# Designing a minibinder against a ketosteroid isomerase-like protein

Our target was a ketosteroid isomerase-like protein from Pseudonocardiaceae.

Target sequence: MTTTDTTPAARIIAALDALDVDRELIADGATAWHNFDDLDMALVDTFESVRTIRTKVPDFRFTDVRTTAPGDDGISVARYTFRGTLPDGGEVAAHACLVVHSDGGKVTRIEEYLDTAQLAPILALLA

Starting binder: NAMKERILEMALEASELVQAAAKGDEEALEELKPLYEELRAAIEEYYNSDDNDDGESADQRRINKANAYQFLRFVEISMEDAEERFSQ

Backbone model:
């Protein structure tokens, strides 16, 4: 992990990128949602999604990460670009925005908005 | 496993059609509809029988099934979005 002890948004992105399920950062029962499927899942299961992607796209990573500090309501934002090289040599760059809900220093929910067409080749590899 | 390989082939083709439809290719949307139904049926057939085994652990199979259904939902939403755009 290259991110310092900073905002919840920066920490959760760094944790995902490092595949580090940080129980001091992630609240029990924390949830995740993505615009491309409009379903809730356990936040911790998103770590397995990243791990699974990397079995097919070993260089899959979060790049160009920019974050905000949380407001009084505990809401913060991360913006980033997923990048990776597909098995056929094609490059993926998929732009994304993550709304991070935090309470008492722990992340309780993440809501990811991304360009679904840009991510499609990655999602297909997992089908 | 031949069925899982076929699922991957259909998923990759569906992803290409999703990208084309997102760029305004109405024919890609029309090709995507029957492919989606075939892909959904294959995924359901594969995961509704324990005989379809790819050597994964029970936990990994649960995750793979969830990922497959997530992809189906992604394709569904993509088709709905494209239909809305083309009807305007």
């Amino acid at each position: 992990m290259t991110t310092t002890d900073t905002t919840p948004a920066a920490r959760i992105i760094a944790a995902l990128d490092a595949l580090d399920v940080d129980r001091e950062l992630i609240a029990d029962g924390a949830t995740a949602w993505h615009n491309f499927d409009d379903l809730d899942m356990a936040l911790v299961d998103t770590f397995e999604s990243v791990r699974t992607i990397r079995t097919k796209v070993p260089d899959f990573r979060f790049t160009d990460v920019r974050t905000t500090a949380p407001g009084d309501d505990g809401i913060s934002v991360a913006r980033y670009t997923f990048r990776g090289t597909l098995p056929d040599g094609g490059e993926v760059a998929a732009h994304a925005c993550l709304v991070v809900h935090s309470d008492g220093g722990k992340v309780t929910r993440i809501e990811e908005y991304l360009d679904t067409a840009q991510l499609a080749p990655i999602l297909a590899l997992l089908a | 496993n031949a069925m899982k390989e076929r699922i991957l082939e259909m998923a990759l083709e569906a992803s290409e059609l999703v990208q084309a439809a997102a760029k305004g290719d109405e024919e890609a949307l029309e090709e995507l509809k029957p492919l989606y139904e075939e892909l959904r049926a294959a995924i359901e057939e594969y995961y509704n029988s324990d005989d379809n085994d790819d050597g994964e652990s029970a936990d990994q199979r649960r995750i793979n099934k969830a990922n497959a259904y997530q992809f189906l939902r992604f394709v569904e939403i993509s088709m709905e979005d494209a239909e809305e755009r083309f009807s305007q």

Every structure and binding outcome here was computed, and none was checked by experiment.

## Helices 1 and 3 along the target's C-terminal stretch

We began with Ser15Leu in binder helix 1, where serine had rested against target Ala120. With this swap applied, binding was predicted to weaken. Leucine reached target Ala120 and Pro121, but binder Gln19 lost its hold on that stretch, including a hydrogen bond to the backbone of target Ala117. The extra bulk probably crowded a close fit, and contacts gained elsewhere did not compensate. The starting binder remained the template, our best design so far.

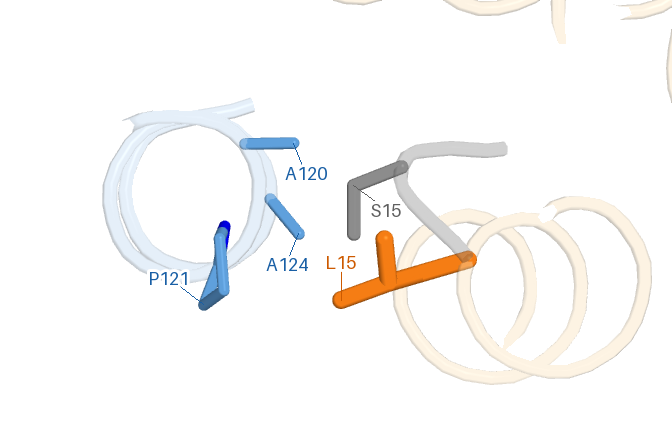
Ser15Leu, with the old side chain in gray, the new one in orange, and target Ala120, Pro121 and Ala124 in blue. Each close-up shows one of several predicted models, with close polar atoms joined by dashes; some don't hold up in repeat predictions, and the text doesn't count them.

Next came Ile7Trp/Ser15Leu/Asn67Tyr/Phe74Ser. Binder Ile7 had grazed target Ala127, Ser15 had met target Ala120, Asn67 had touched target Leu126, and Phe74 had nestled among target Phe36, Thr116, Ala120 and Leu123. This variant was modelled as a far worse binder than the template. No reliable bound arrangement emerged. Losing the phenylalanine ring plausibly hurt, but the blame could not be assigned to one swap.

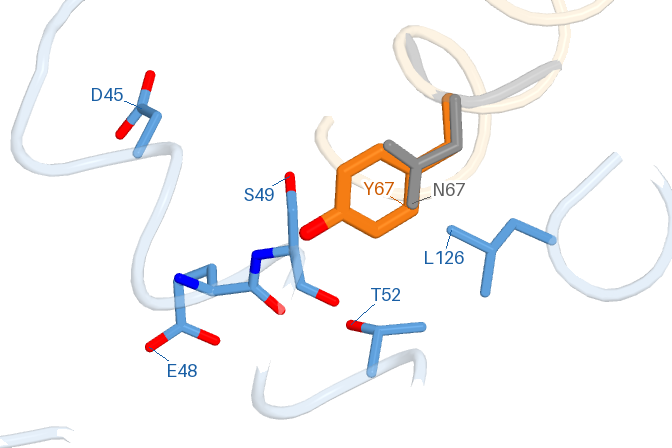
Asn67Tyr laid onto the template's pose, near target Asp45, Glu48, Ser49, Thr52 and Leu126.

Ser15Met again replaced the serine facing target Ala120. The prediction was a large regression from the template. Methionine kept that contact, but binder Gln19 again lost its grip, and binder Asp59 came close to the similarly charged target Asp45. A long side chain here seemed to shift how the binder sat.

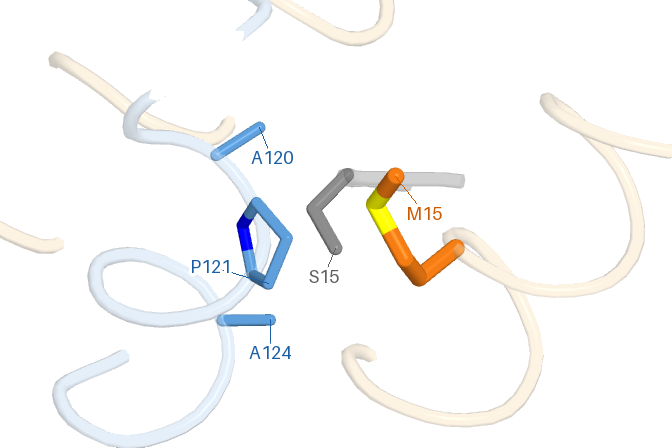
Ser15Met beside target Ala120, Pro121 and Ala124.

In helix 3 we tried Phe71Tyr/Phe74Lys/Ile77Arg/Ser78Gly. Binder Phe71 had covered target Leu123, Ala124 and Ala127, while Phe74 had filled the patch around target Phe36. Binder Ile77 had leaned on target Asp37, and Ser78 had skimmed target Thr116. Together, the swaps were predicted to strongly disfavor binding, and the binder could not be placed with confidence. Charge in a nonpolar patch and glycine in a helix were both plausible causes.

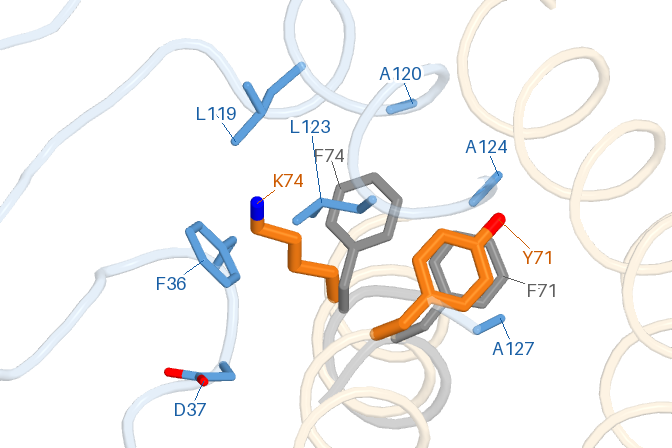
Phe74Lys and Phe71Tyr laid onto the template's pose, with target residues including Phe36, Ala120, Leu123 and Ala127.

## Helix 3 beside target Asp45 to Thr52

Asn64Leu changed a binder residue that had only brushed target Leu126. With this swap, predicted affinity climbed. Leucine made just glancing contact with target Glu48, Thr52 and Leu126. Among other shifts, binder Arg62 gained a salt bridge to target Asp45, and binder Ile7 settled against target Ala127. Leucine's own contacts did not explain the gain. This variant became the template.

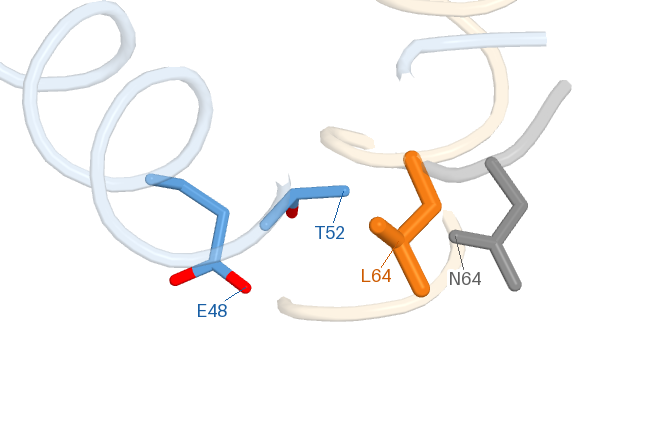
Asn64Leu near target Glu48 and Thr52.

We then made Ile43Trp/Arg62Glu/Asn67Asp/Phe74Tyr. Binder Ile43, in helix 2, had grazed target Ala127, and Arg62 had paired with target Asp45. Binder Asn67 had hydrogen-bonded to target Ser49, and Phe74 had occupied its patch, with a backbone hydrogen bond to target Phe36. After these swaps, the binder was expected to bind far more loosely. Its placement was uncertain. New negative charges facing an acidic surface may have been repelled, though the larger rings could also have interfered.

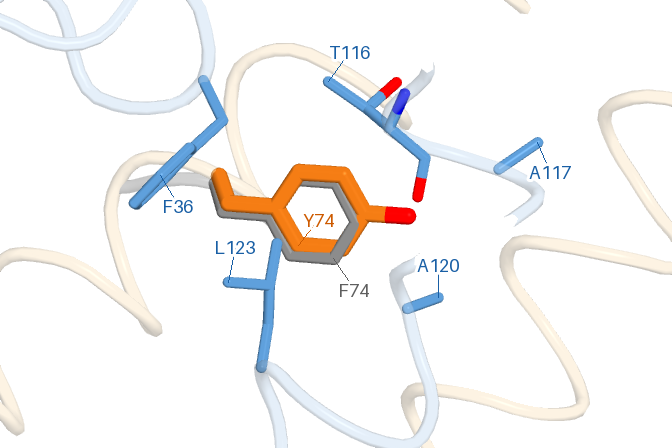
Phe74Tyr laid onto the template's pose, among target Phe36, Thr116, Ala117, Ala120 and Leu123.

## The target's Asp37 loop and Ala124 surface

Ile77Leu altered the binder residue lying against target Asp37. With it applied, predicted binding persisted about unchanged. Leucine made the same contact, suggesting that either nonpolar shape fitted. The template kept isoleucine.

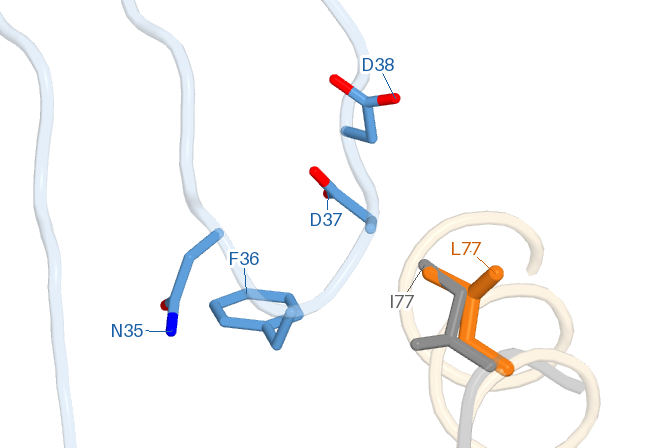
Ile77Leu beside target Asn35, Phe36, Asp37 and Asp38.

Back in helix 1, Ala11Ile enlarged a residue that had sat against target Ala124. This variant was computed to be a much worse binder than the template. Isoleucine touched both target Ala124 and Ala127, but binder Ile7 lost its contact with the latter, and binder Gln19 lost its hydrogen bond to target Ala117. The branched side chain probably propped the helix away from its earlier seat.

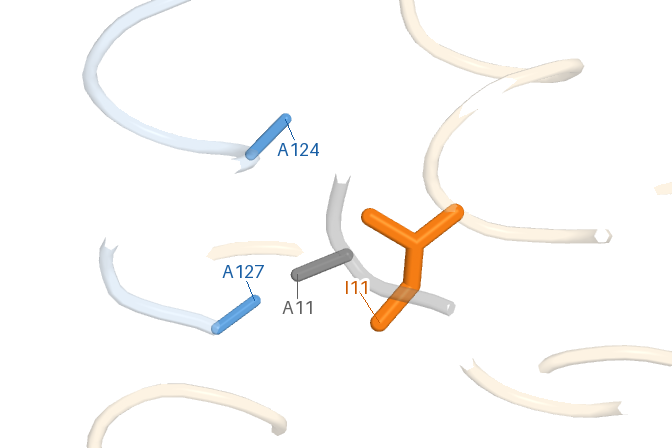
Ala11Ile facing target Ala124 and Ala127.

Ile77Asp returned us to the isoleucine resting on target Asp37. The modelled result was a steep regression from the template. Aspartate gave up that contact and only skimmed target Phe36. With target Asp37 and Asp38 nearby, charge repulsion was a likely reason.

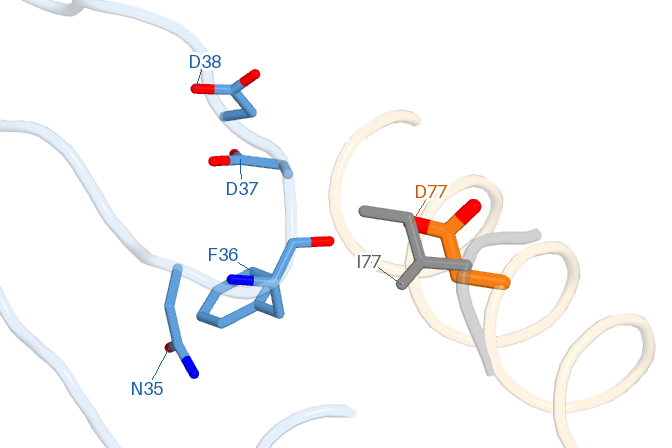
Ile77Asp beside target Asn35, Phe36, Asp37 and Asp38.

## Along binder helix 3

Asn67Gln lengthened a side chain that had hydrogen-bonded to target Ser49 and touched target Leu126. This swap was predicted to favor binding. Glutamine kept the leucine contact and formed hydrogen bonds to target Thr52 and the backbone of target Glu48. Its extra carbon apparently brought the amide within reach of better partners. We carried it forward in the template.

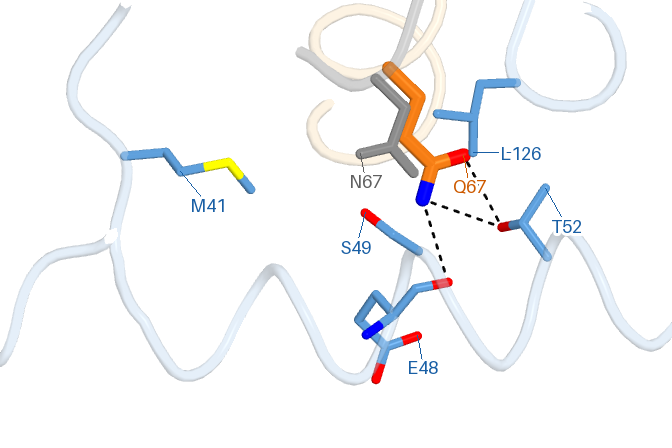
Asn67Gln among target Met41, Glu48, Ser49, Thr52 and Leu126.

Next door, Ala66Arg replaced a binder residue with no lasting target contact. With this swap, predicted affinity was roughly preserved. Arginine formed a salt bridge with target Asp45, but the cost of shedding water and fixing a flexible side chain may have cancelled the benefit. The template stayed as it was.

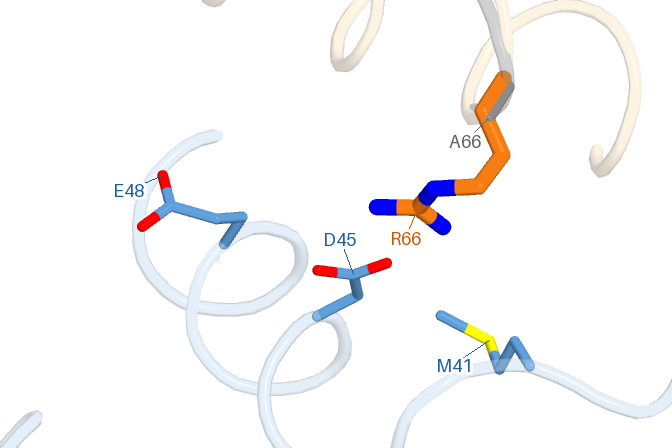
Ala66Arg near target Met41, Asp45 and Glu48.

Farther along, Asp81Lys reversed the charge of another residue without a steady partner on the target. Afterward, the binder was expected to bind much as before. Lysine found no partner either, presumably because it lay too far away, and was not kept.

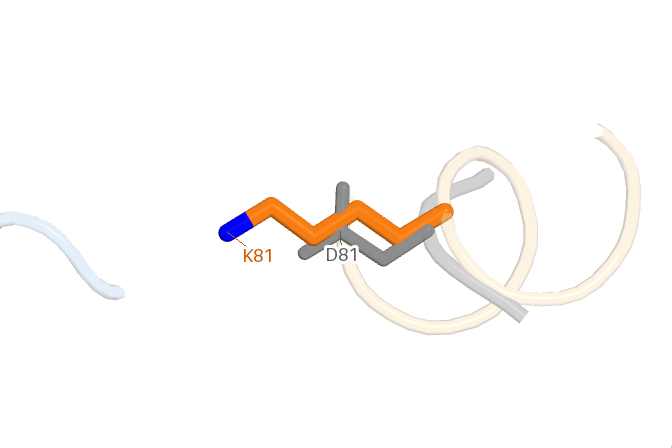
Asp81Lys, with no target residue close enough to draw.

## The target's Ala120 surface and the binder's periphery

Ser15Thr added a methyl group to the serine against target Ala120. When it was applied, modelled binding weakened. Threonine touched target Ala124 as well, so lost contacts did not explain the result. Even this small branch may have been too bulky, or less comfortable in a helix.

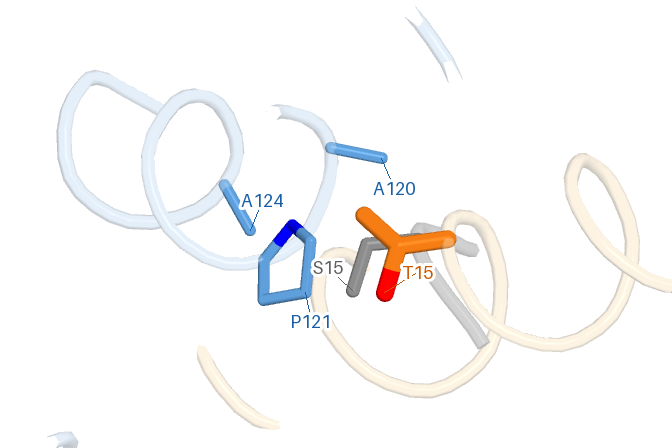
Ser15Thr beside target Ala120, Pro121 and Ala124.

In helix 2, Pro34Ala removed a proline that had made no regular contact with the target. The variant was predicted to be about as good a binder as the template. Alanine also stayed clear of the interface, which probably explained the tie. Proline remained.

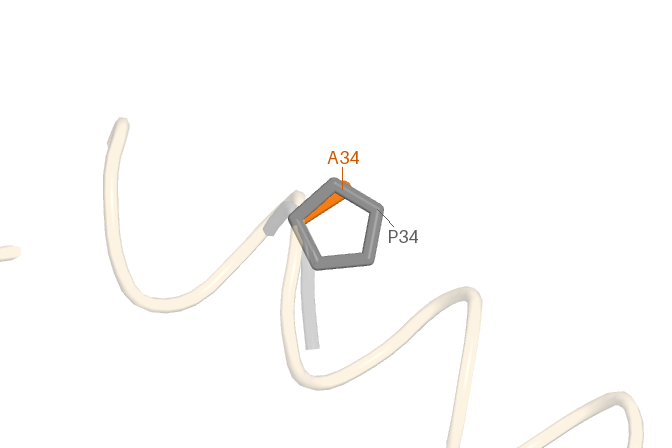
Pro34Ala, with no target residue near enough to show.

Then came Ser15Ala/Ala66Arg/Ala82Tyr/Arg85Ala. Of these binder positions, only Ser15 had held a steady contact, with target Ala120. The prediction was an improvement on the template. Binder Ala15 kept that contact, while Arg66 lay against target Met41 and engaged target Asp45 through a salt bridge and a hydrogen bond to its backbone. Binder Tyr82 brushed target Ala117, and Ala85 had no lasting partner. Small, helix-friendly alanine plausibly suited position 15, but no swap could be credited alone, and Ala66Arg by itself had been neutral. All four entered the template.

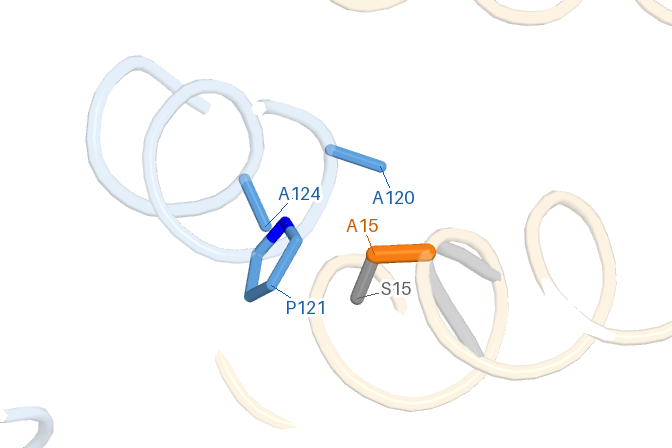
Ser15Ala facing target Ala120, Pro121 and Ala124.

Lys23Ala trimmed a helix 1 side chain that had no consistent target contact. Its computed influence on binding was neutral. Alanine made no steady contact either, suggesting a position outside the interface, and we kept lysine.

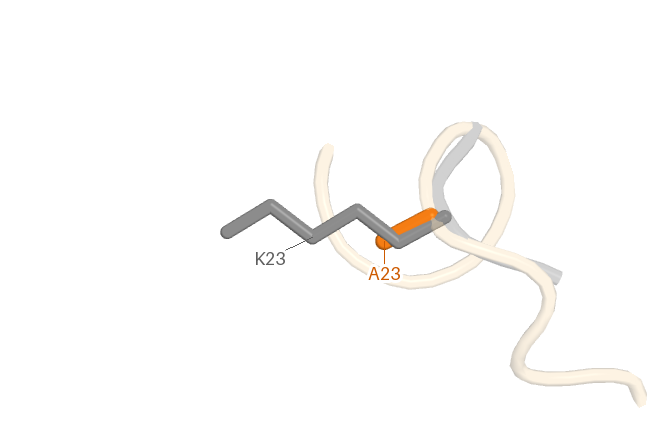
Lys23Ala, with no target residue within drawing range.

## The target-facing side of helix 3

Arg66Ala removed the arginine that had engaged target Met41 and Asp45. With this reversal, predicted affinity was essentially preserved. Alanine lost those contacts, so the salt bridge again appeared to be worth little. The template retained arginine.

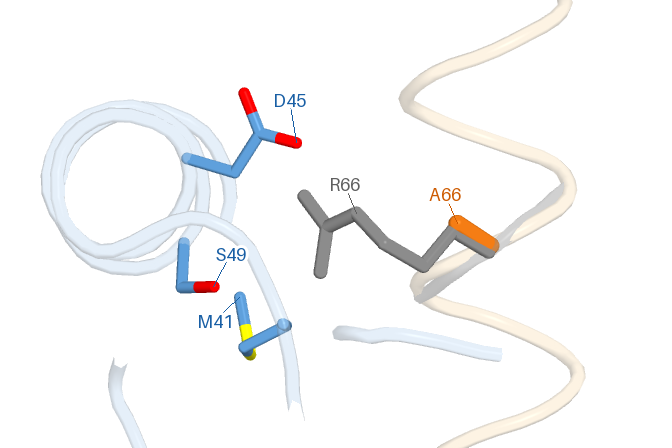
Arg66Ala near target Met41, Asp45 and Ser49.

Leu64Asp put a charge where leucine had lightly touched target Thr52 and Leu126. After this swap, the binder was expected to bind about as before. Aspartate only grazed target Leu126. That tolerance argued against nonpolar packing as the reason for the earlier Asn64Leu gain, although the template had changed since then. Leucine stayed.

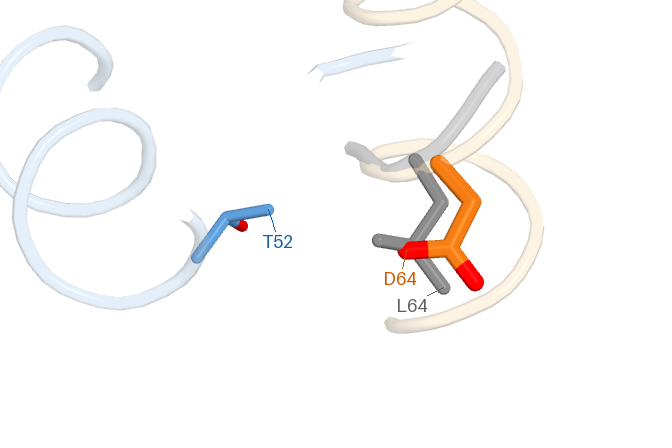
Leu64Asp near target Thr52.

Phe74Arg replaced the ring seated among target Phe36, Thr116, Ala120 and Leu123. With it applied, binding was predicted to weaken drastically, and no dependable bound structure emerged. This largely nonpolar patch probably could not accommodate a charge in place of the ring. Every variant altering binder Phe74 fared far worse, and this one isolated the position.

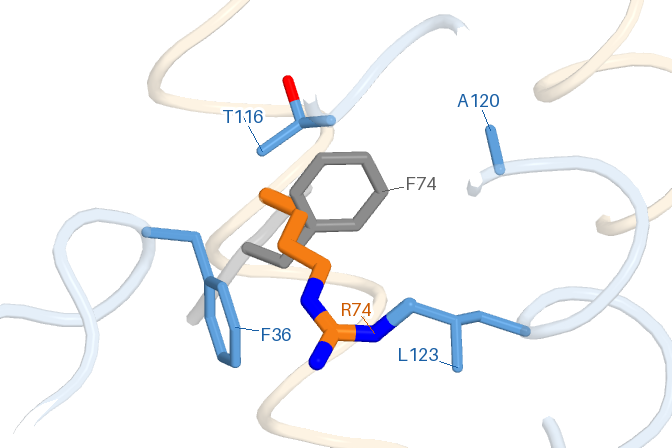
Phe74Arg with target Phe36, Thr116, Ala120 and Leu123.

## The interface as a whole

The best design carried Ser15Ala/Asn64Leu/Ala66Arg/Asn67Gln/Ala82Tyr/Arg85Ala. It was predicted to bind far better than the starting binder, with a confidently modelled interface.

Final binder: NAMKERILEMALEAAELVQAAAKGDEEALEELKPLYEELRAAIEEYYNSDDNDDGESADQRRILKRQAYQFLRFVEISMEDYEEAFSQ

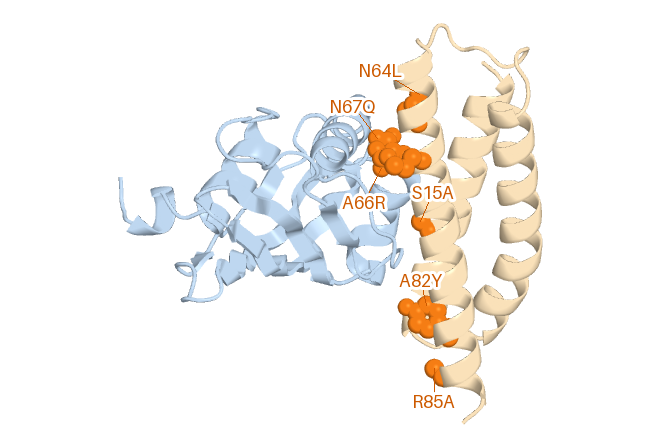
The whole final complex, with the target in pale blue, the binder in pale orange, and side chains that differ from the start as orange spheres.

So what did this target want? The predictions favored a nonpolar center, with binder Phe74 in the patch around target Phe36 and Leu123. Binder Phe71 extended that center toward target Ala127, though it was never changed alone. Along helix 1, they favored small side chains: alanine at position 11, and alanine or serine at 15. Larger residues there fared worse, often while costing binder Gln19 its hydrogen bond to target Ala117.

Around that center, the predictions favored glutamine at binder position 67, reaching target Glu48 and Thr52, and isoleucine or leucine at 77. Leucine at 64 improved on asparagine, although aspartate later did about as well. The salt bridge from binder Arg66 looked optional, and single swaps away from the interface made little difference. The things to avoid, by these predictions, were bulk at binder positions 11 and 15, loss of Phe74, and negative charge beside the target's Asp37 loop.